User: How can a small protein grip a surface where exposed aromatic rings lie among charged side chains? The target is a DUF4123 domain-containing protein from Shinella oryzae, and the binder is a 64-residue minibinder.

Target sequence: MSEETEAFSATVRRIAEESPDATLYAVVDAAQVEFAPVVLDGYSARFSSLFSGDGADDLRDVAPYLVEIDPLSDAFEWISSDVAPTGACIFFTSSHGFEAVRLHLKKFLRIEGPEETMWFFRFYTAKVFTAHYEAFNDDQRAQFFLKLDILFAWHGGWDHIKAFGQQGAENRTLEALHAEV

Starting binder: SETEELKELFKPFDELQSSLAKKGYKIRFVSEDDNFGEKNEDKEIKYLKEDIGENKAFIKKFLK

A model of the two together, with the target as the first chain:
């Protein structure tokens, strides 16, 4: 694991531990992560597709998966070290339970873009989320974060981890662990 | 296959979508009657496939 990945993992774990009334979640993009639901099942993670209804099983290999995260688990280690550096996921905290969070997030998979085009919105990938967050107005931020507290969208590098919330974005310094070696 | 075709679409559409957001193009969140929430659970995959078709057409229009 790279030093930057260790710093990211430590930062997310610290924030989750400092929020005892909240739960850590991730959304993992199976379209970019080969065998994601199989790996999650192998770690015995609590997870579910954001796709539902007739035909959803046929899309299992491209679906976004909501994962309830124990920050001390092997599932957390895998997501933060093998998935997050590519931007194929987001992490967030929420005081709401798994099903409430899942139903909330599903509302945003479909948005209306320019020329009244219906867009499939892959907000659970770090680059897409970051680009769109800056374009949200205050009402849109309030709607999206209604059931989310702090969201992390990282895609590798020594850049500051961006912590997104209803009130705005805050860069976090990824302190390299090498300063303590 | 359909799964592989979706994977081929996502990257270029994500890039276009993100580029438009950075340029200040507005988006709108849709109502409960039209989103993928609990009310439309049975129609979700049908709507997703329709949206993917629109997304493909949108890419072609903007790349010309």
């Amino acid at each position: 694991m790279s030093e930057e990945t260790e710093a990211f993992s430590a930062t997310v774990r610290r924030i989750a531990e400092e929020s005892p009334d909240a739960t850590l979640y991730a959304v993992v993009d199976a379209a970019q992560v080969e065998f994601a639901p199989v790996v999650l099942d192998g770690y015995s993670a609590r997870f579910s597709s954001l796709f539902s209804g007739d035909g959803a099983d046929d899309l299992r290999d491209v679906a976004p998966y909501l994962v309830e995260i124990d920050p001390l688990s092997d599932a957390f280690e895998w997501i933060s070290s093998d998935v997050a550096p590519t931007g194929a996921c987001i992490f967030f905290t929420s005081s709401h339970g798994f099903e409430a969070v899942r139903l909330h997030l599903k509302k945003f998979l479909r948005i209306e873009g320019p020329e009244e085009t219906m867009w499939f919105f892959r907000f659970y990938t770090a680059k897409v989320f970051t680009a769109h967050y800056e374009a949200f107005n205050d009402d849109q931020r309030a709607q999206f974060f209604l059931k989310l507290d702090i969201l992390f969208a990282w895609h590798g590098g020594w850049d500051h981890i961006k912590a997104f919330g209803q009130q705005g974005a805050e860069n976090r310094t990824l302190e390299a662990l090498h300063a303590e070696v | 296959s359909e799964t592989e075709e979706l994977k081929e679409l996502f990257k270029p559409f994500d890039e276009l979508q993100s580029s438009l957001a950075k340029k200040g193009y507005k988006i709108r969140f849709v109502s409960e009657d039209d989103n993928f929430g609990e009310k439309n659970e049975d129609k979700e995959i049908k709507y997703l496939k329709e949206d993917i078709g629109e997304n493909k057409a949108f890419i072609k229009k903007f790349l010309k």

Expert: It has to cover the rings without stranding the charges. Two binder helices and their connecting loop surround a target strand region bearing Trp119 and Phe120, with Arg110 and Arg122 nearby. Every structure and outcome here is computed, judged from a prediction of the interface with no laboratory measurement.

User: What does Phe10→Leu/Val30→Glu do to the binder?

Expert: It ranks far worse, with no reliable placement on the target. Phe10 lies against target Ala31, Phe120 and Arg122, and Val30 against target Ile111 and Met118. Shrinking the ring or putting charge on that nonpolar patch could be responsible.

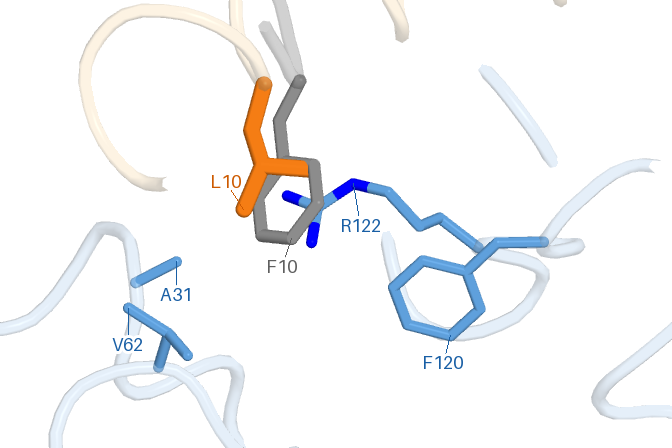
Phe10→Leu near target Ala31, Val62, Phe120 and Arg122, with the old side chain gray, the new orange and the target blue. Only one of the repeated predictions is pictured each time, with dashes for its possible hydrogen bonds; a bond that most other predictions lack is treated as absent in the text.

User: And Asn35→Ser/Glu54→Lys?

Expert: The calculation disfavors it. Loop residue 35 lets go of target Lys107, and residue 54, in the second helix, loses its hydrogen bond to the target's Met118 backbone.

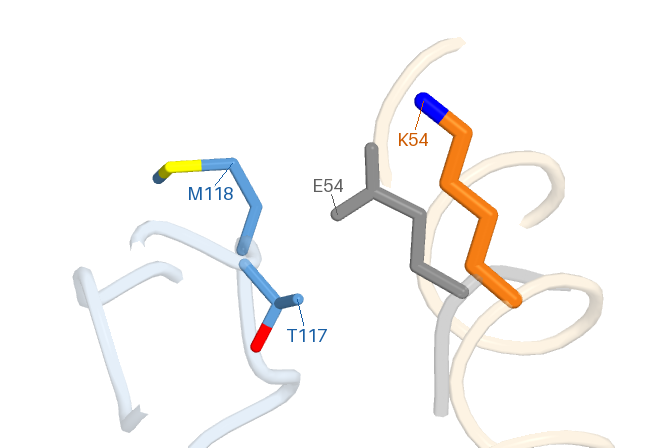
Glu54→Lys beside target Thr117 and Met118.

User: How about Phe13→Ala/Lys61→Met?

Expert: This variant underperforms in silico. Alanine lacks the ring that meets target Trp119, and neutral methionine cannot keep the salt bridge to target Glu115.

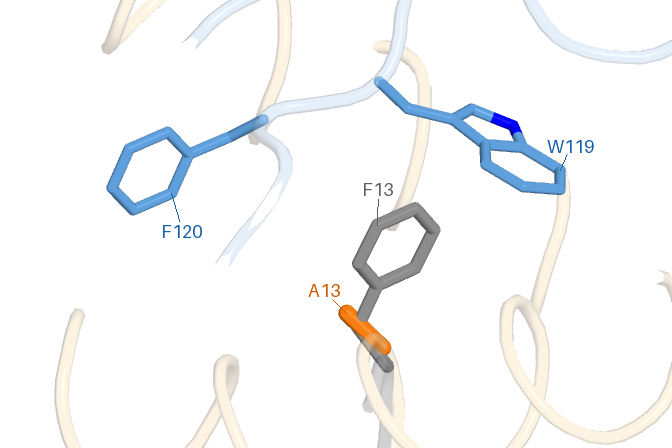
Phe13→Ala beside target Trp119 and Phe120.

User: What about Asn55→Gln/Lys61→Arg?

Expert: It ranks better and becomes the best design so far. Residue 55 trades hydrogen bonds to the target's Met118 and Phe120 backbone for contact with Trp119, while Arg61 preserves the bridge to target Glu115. Glutamine's extra reach may help, though neither substitution is isolated.

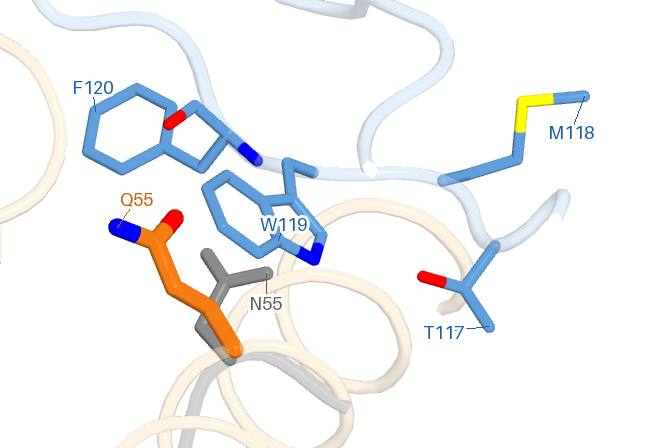
Asn55→Gln with target Thr117, Met118, Trp119 and Phe120.

User: Building on that, Tyr25→Phe/Arg28→Lys?

Expert: The pair is strongly disfavored by the calculation. Lacking a hydroxyl, residue 25 loses its hydrogen bond to the target's Gly113 backbone and moves from Pro114 to Trp119. Lys28 retains the backbone hydrogen bond to target Glu112, but not the salt bridge.

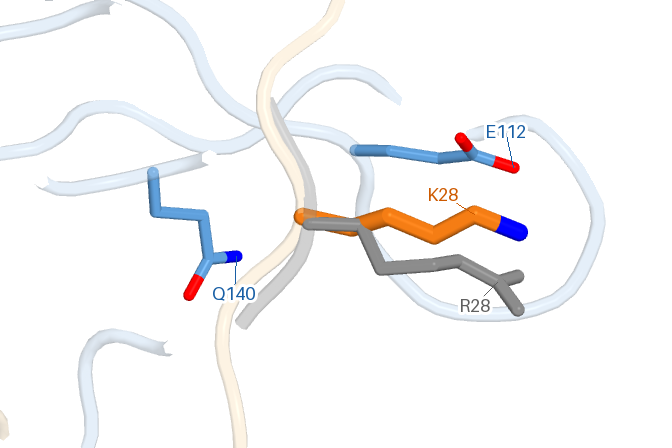
Arg28→Lys near target Glu112 and Gln140.

User: How does Lys7→Val/Gln55→Asp fare?

Expert: It ranks much worse, and the binder shifts. Val7 still reaches target Ala31 but no longer Val62. Asp55 leaves target Trp119 and only grazes Met118; a short, charged side chain may suit that aromatic surface poorly.

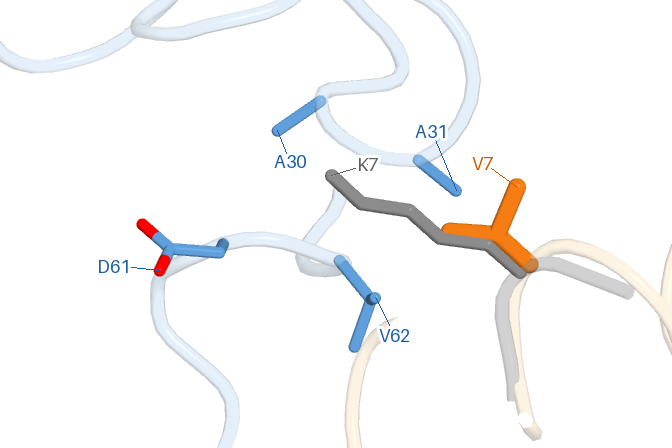
Lys7→Val near target Ala30, Ala31, Asp61 and Val62.

User: And Tyr47→Val/Phe58→Ala?

Expert: This is predicted to destabilize the complex. Val47 still meets target Arg110, but Ala58 scarcely reaches Trp119, whereas phenylalanine spans target Pro114, Glu115 and Trp119. Lost aromatic coverage is a plausible cause.

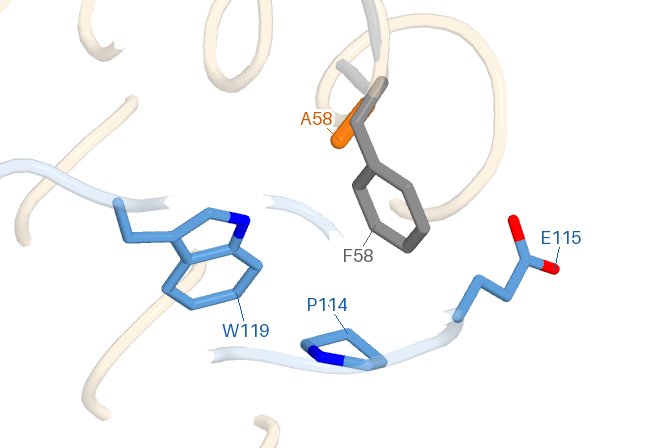
Phe58→Ala with target Pro114, Glu115 and Trp119.

User: What happens with Leu6→Ala/Arg61→Asn?

Expert: It underperforms badly in silico. Ala6 keeps contact with target Val62 using a smaller side chain, and Asn61 gives up the bridge to target Glu115. Binder Leu16 and Gln17 also come off target Trp119.

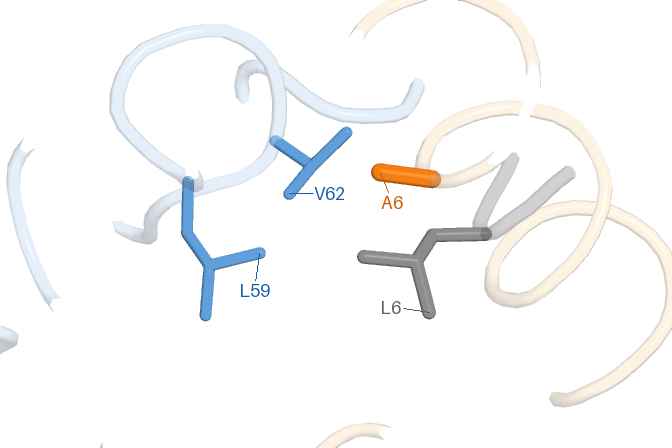
Leu6→Ala near target Leu59 and Val62.

User: What of Leu20→Glu/Ala21→Glu?

Expert: The calculation heavily disfavors it and finds no dependable binding arrangement. In the first helix, Leu20 covers target Trp119 and Ala21 fits against target Ala131 and His132. Burying two carboxylates there would probably be costly.

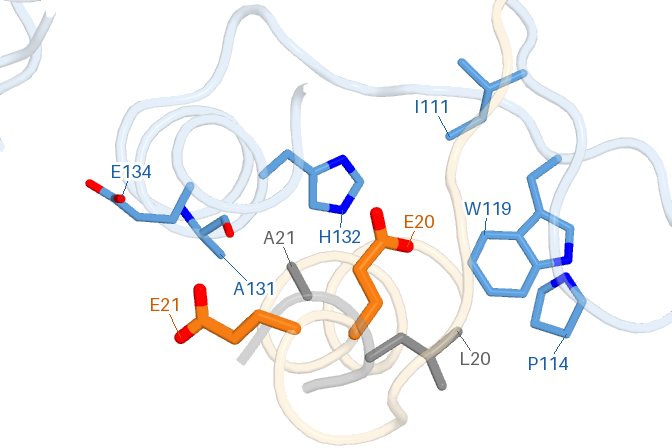
Leu20→Glu/Ala21→Glu among target Ile111, Pro114, Trp119, Ala131, His132 and Glu134.

User: And Ala21→Ser/Asp51→Tyr?

Expert: It ranks far worse. Ser21 only brushes target Ala131 and Ala135. Tyr51 replaces the salt bridge to target Arg110 with a hydrogen bond and loses contact with Trp119 and Phe120, so a small acid may fit better there.

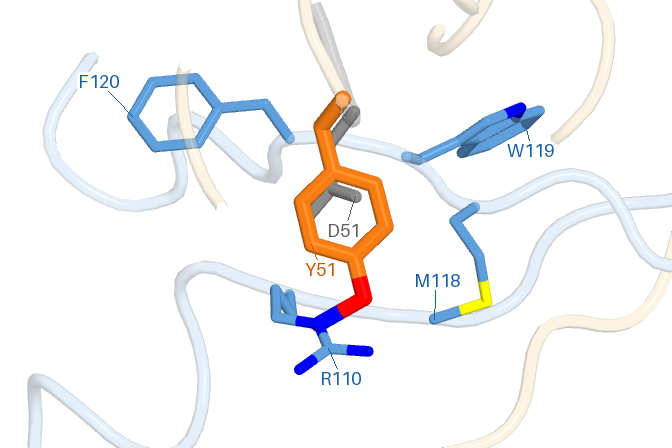
Asp51→Tyr with target Arg110, Met118, Trp119 and Phe120.

User: How about Glu54→Lys/Gln55→Asn?

Expert: Marked destabilization is predicted. Lys54 loses glutamate's contact with target Thr117, although Asn55 touches target Trp119 and hydrogen-bonds to the Met118 backbone. Both variants carrying Lys54 fall behind, which casts suspicion on it without isolating it.

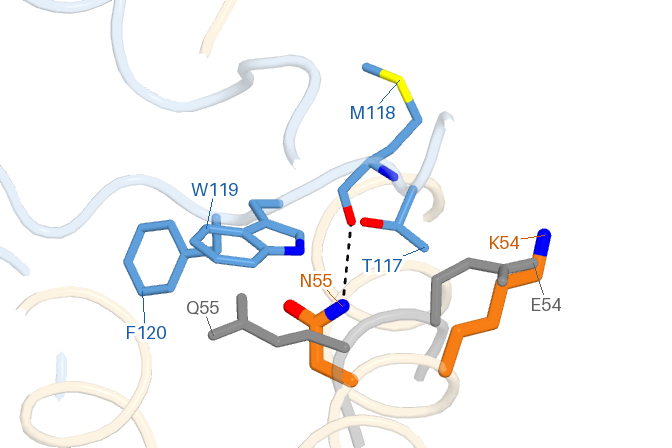
Glu54→Lys/Gln55→Asn with target Thr117, Met118, Trp119 and Phe120.

User: What does Leu6→Phe/Phe36→His do?

Expert: It underperforms by a wide margin in silico. Phe6 reaches target Leu59 as well as Val62, but His36 abandons target Lys106, Leu109 and Arg110. The more polar ring may be a poor anchor for the loop.

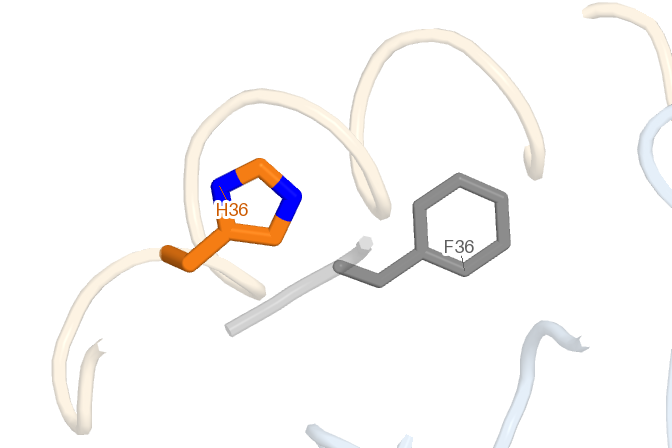
Phe36→His, with the old binder overlaid on the new pose and no target residue near enough to draw.

User: And Glu41→Thr/Gln55→Ile?

Expert: The calculation strongly disfavors it. Residue 41 still touches target Ser52 and residue 55 still touches target Trp119, so those contacts do not explain the drop.

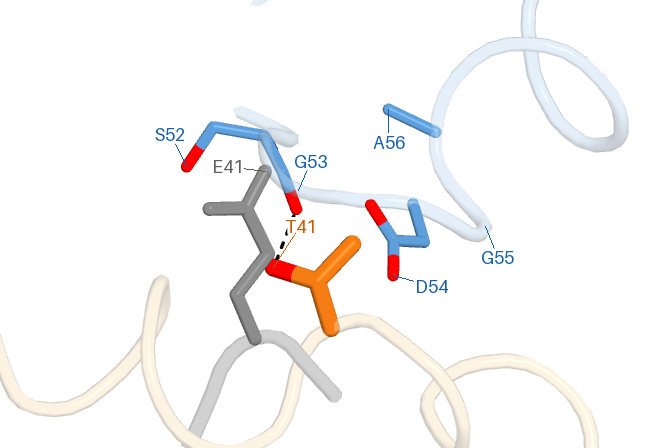
Glu41→Thr near target Ser52, Gly53, Asp54, Gly55 and Ala56, with the old binder overlaid on the new pose.

User: What about Glu38→Arg/Gln55→His?

Expert: This ranks much worse. Arg38 gains a salt bridge to target Glu99 and fuller contact with Leu103, and His55 stays against target Trp119. The cause is unclear, though elsewhere binder Leu16 leaves Trp119 and Gln17 loses its backbone hydrogen bond to target His132.

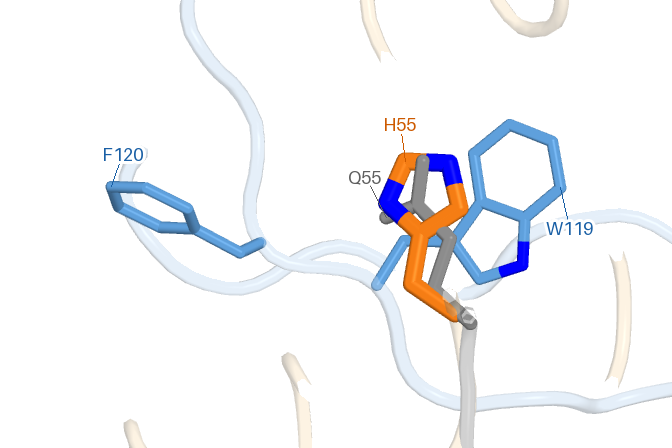
Gln55→His beside target Trp119 and Phe120.

User: How does Ala21→Leu/Glu32→Lys compare?

Expert: It underperforms in silico. Leu21 adds target Trp119 to its contacts with Ala131 and His132, but reversing the charge at loop position 32 removes the salt bridge to target Lys107, which may outweigh any gain.

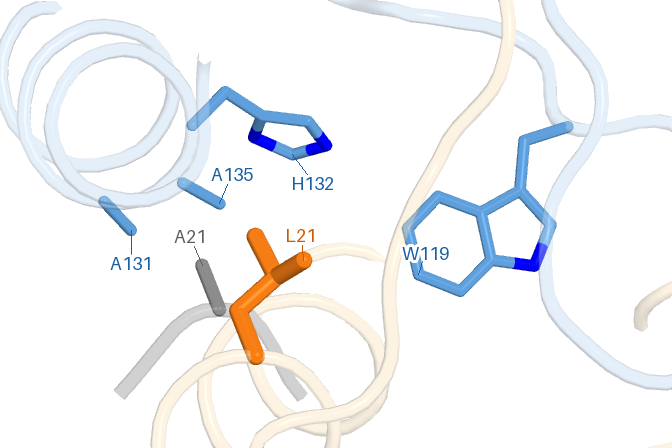
Ala21→Leu with target Trp119, Ala131, His132 and Ala135.

User: And Leu16→Phe/Gln17→Met?

Expert: The pair is predicted to stabilize the complex and becomes the best design so far. Phe16 sets a ring against target Trp119. Met17 gives up glutamine's hydrogen bond to the target's Phe120 backbone, keeps Trp119 and Phe121, and adds side-chain contact with Val128 and His132. Binder Gln55 now hydrogen-bonds to that Phe120 backbone. Fuller nonpolar coverage with the backbone still paired may explain the gain.

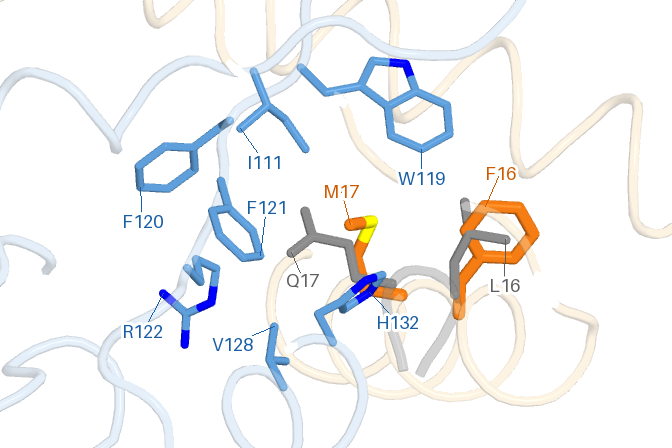
Leu16→Phe/Gln17→Met among target Ile111, Trp119, Phe120, Phe121, Arg122, Val128 and His132.

User: What about Thr3→Pro/Arg28→Lys?

Expert: It ranks about the same and is not carried forward. Pro3 only skims target Asp58, Asp61 and Val62, where threonine rests against Asp61. Lys28 again keeps the backbone hydrogen bond to target Glu112 without the salt bridge. That bridge seems dispensable here, pointing to Tyr25→Phe in the earlier pair, although the backgrounds differ.

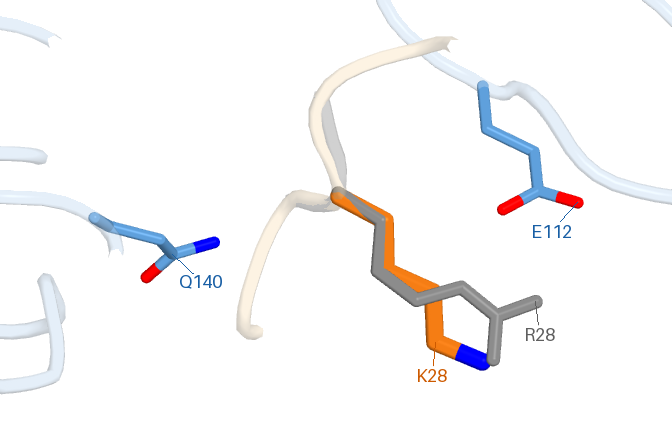
Arg28→Lys alongside target Glu112 and Gln140.

User: Which design is best overall?

Expert: The one carrying Leu16→Phe/Gln17→Met/Asn55→Gln/Lys61→Arg. It ranks better than the start, and its interface is predicted with confidence.

Its sequence: SETEELKELFKPFDEFMSSLAKKGYKIRFVSEDDNFGEKNEDKEIKYLKEDIGEQKAFIKRFLK

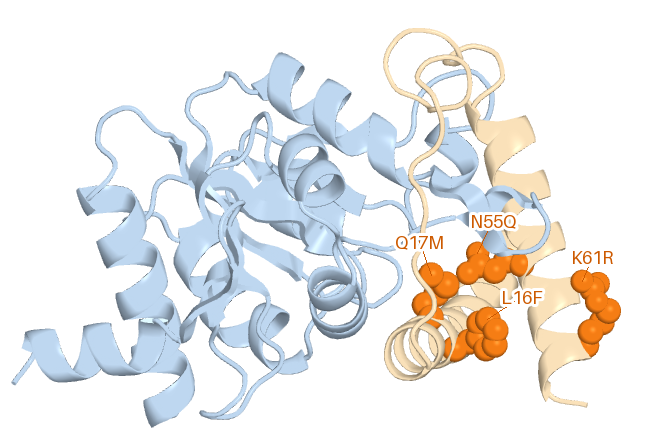
The whole final complex, with the target pale blue, the binder pale orange and side chains differing from the start as orange spheres.

User: So what does this target want from a binder?

Expert: The predictions favor a largely nonpolar collar around target Trp119, made of binder Phe16, Met17, Leu20 and Phe58, with Gln55 reaching both that ring and the Phe120 backbone. Binder Phe10, Leu48 and Ile52 cover target Phe120, while Phe29, Val30 and Phe36 give the loop hydrophobic anchors. Around these, binder acids meet target bases: Asp14 with Arg122, Glu32 with Lys107, Glu44 with Lys106 and Asp51 with Arg110.

Because substitutions come in pairs, individual preferences remain inferences. The predictions favor keeping glutamine at binder position 55, alanine at 21 and a positive charge at 61, although the final model shows no steady salt bridge there. They argue against acids at 20, 21 or 30, lysine at 32 or 54, and trimming the aromatic side chains that cover the target.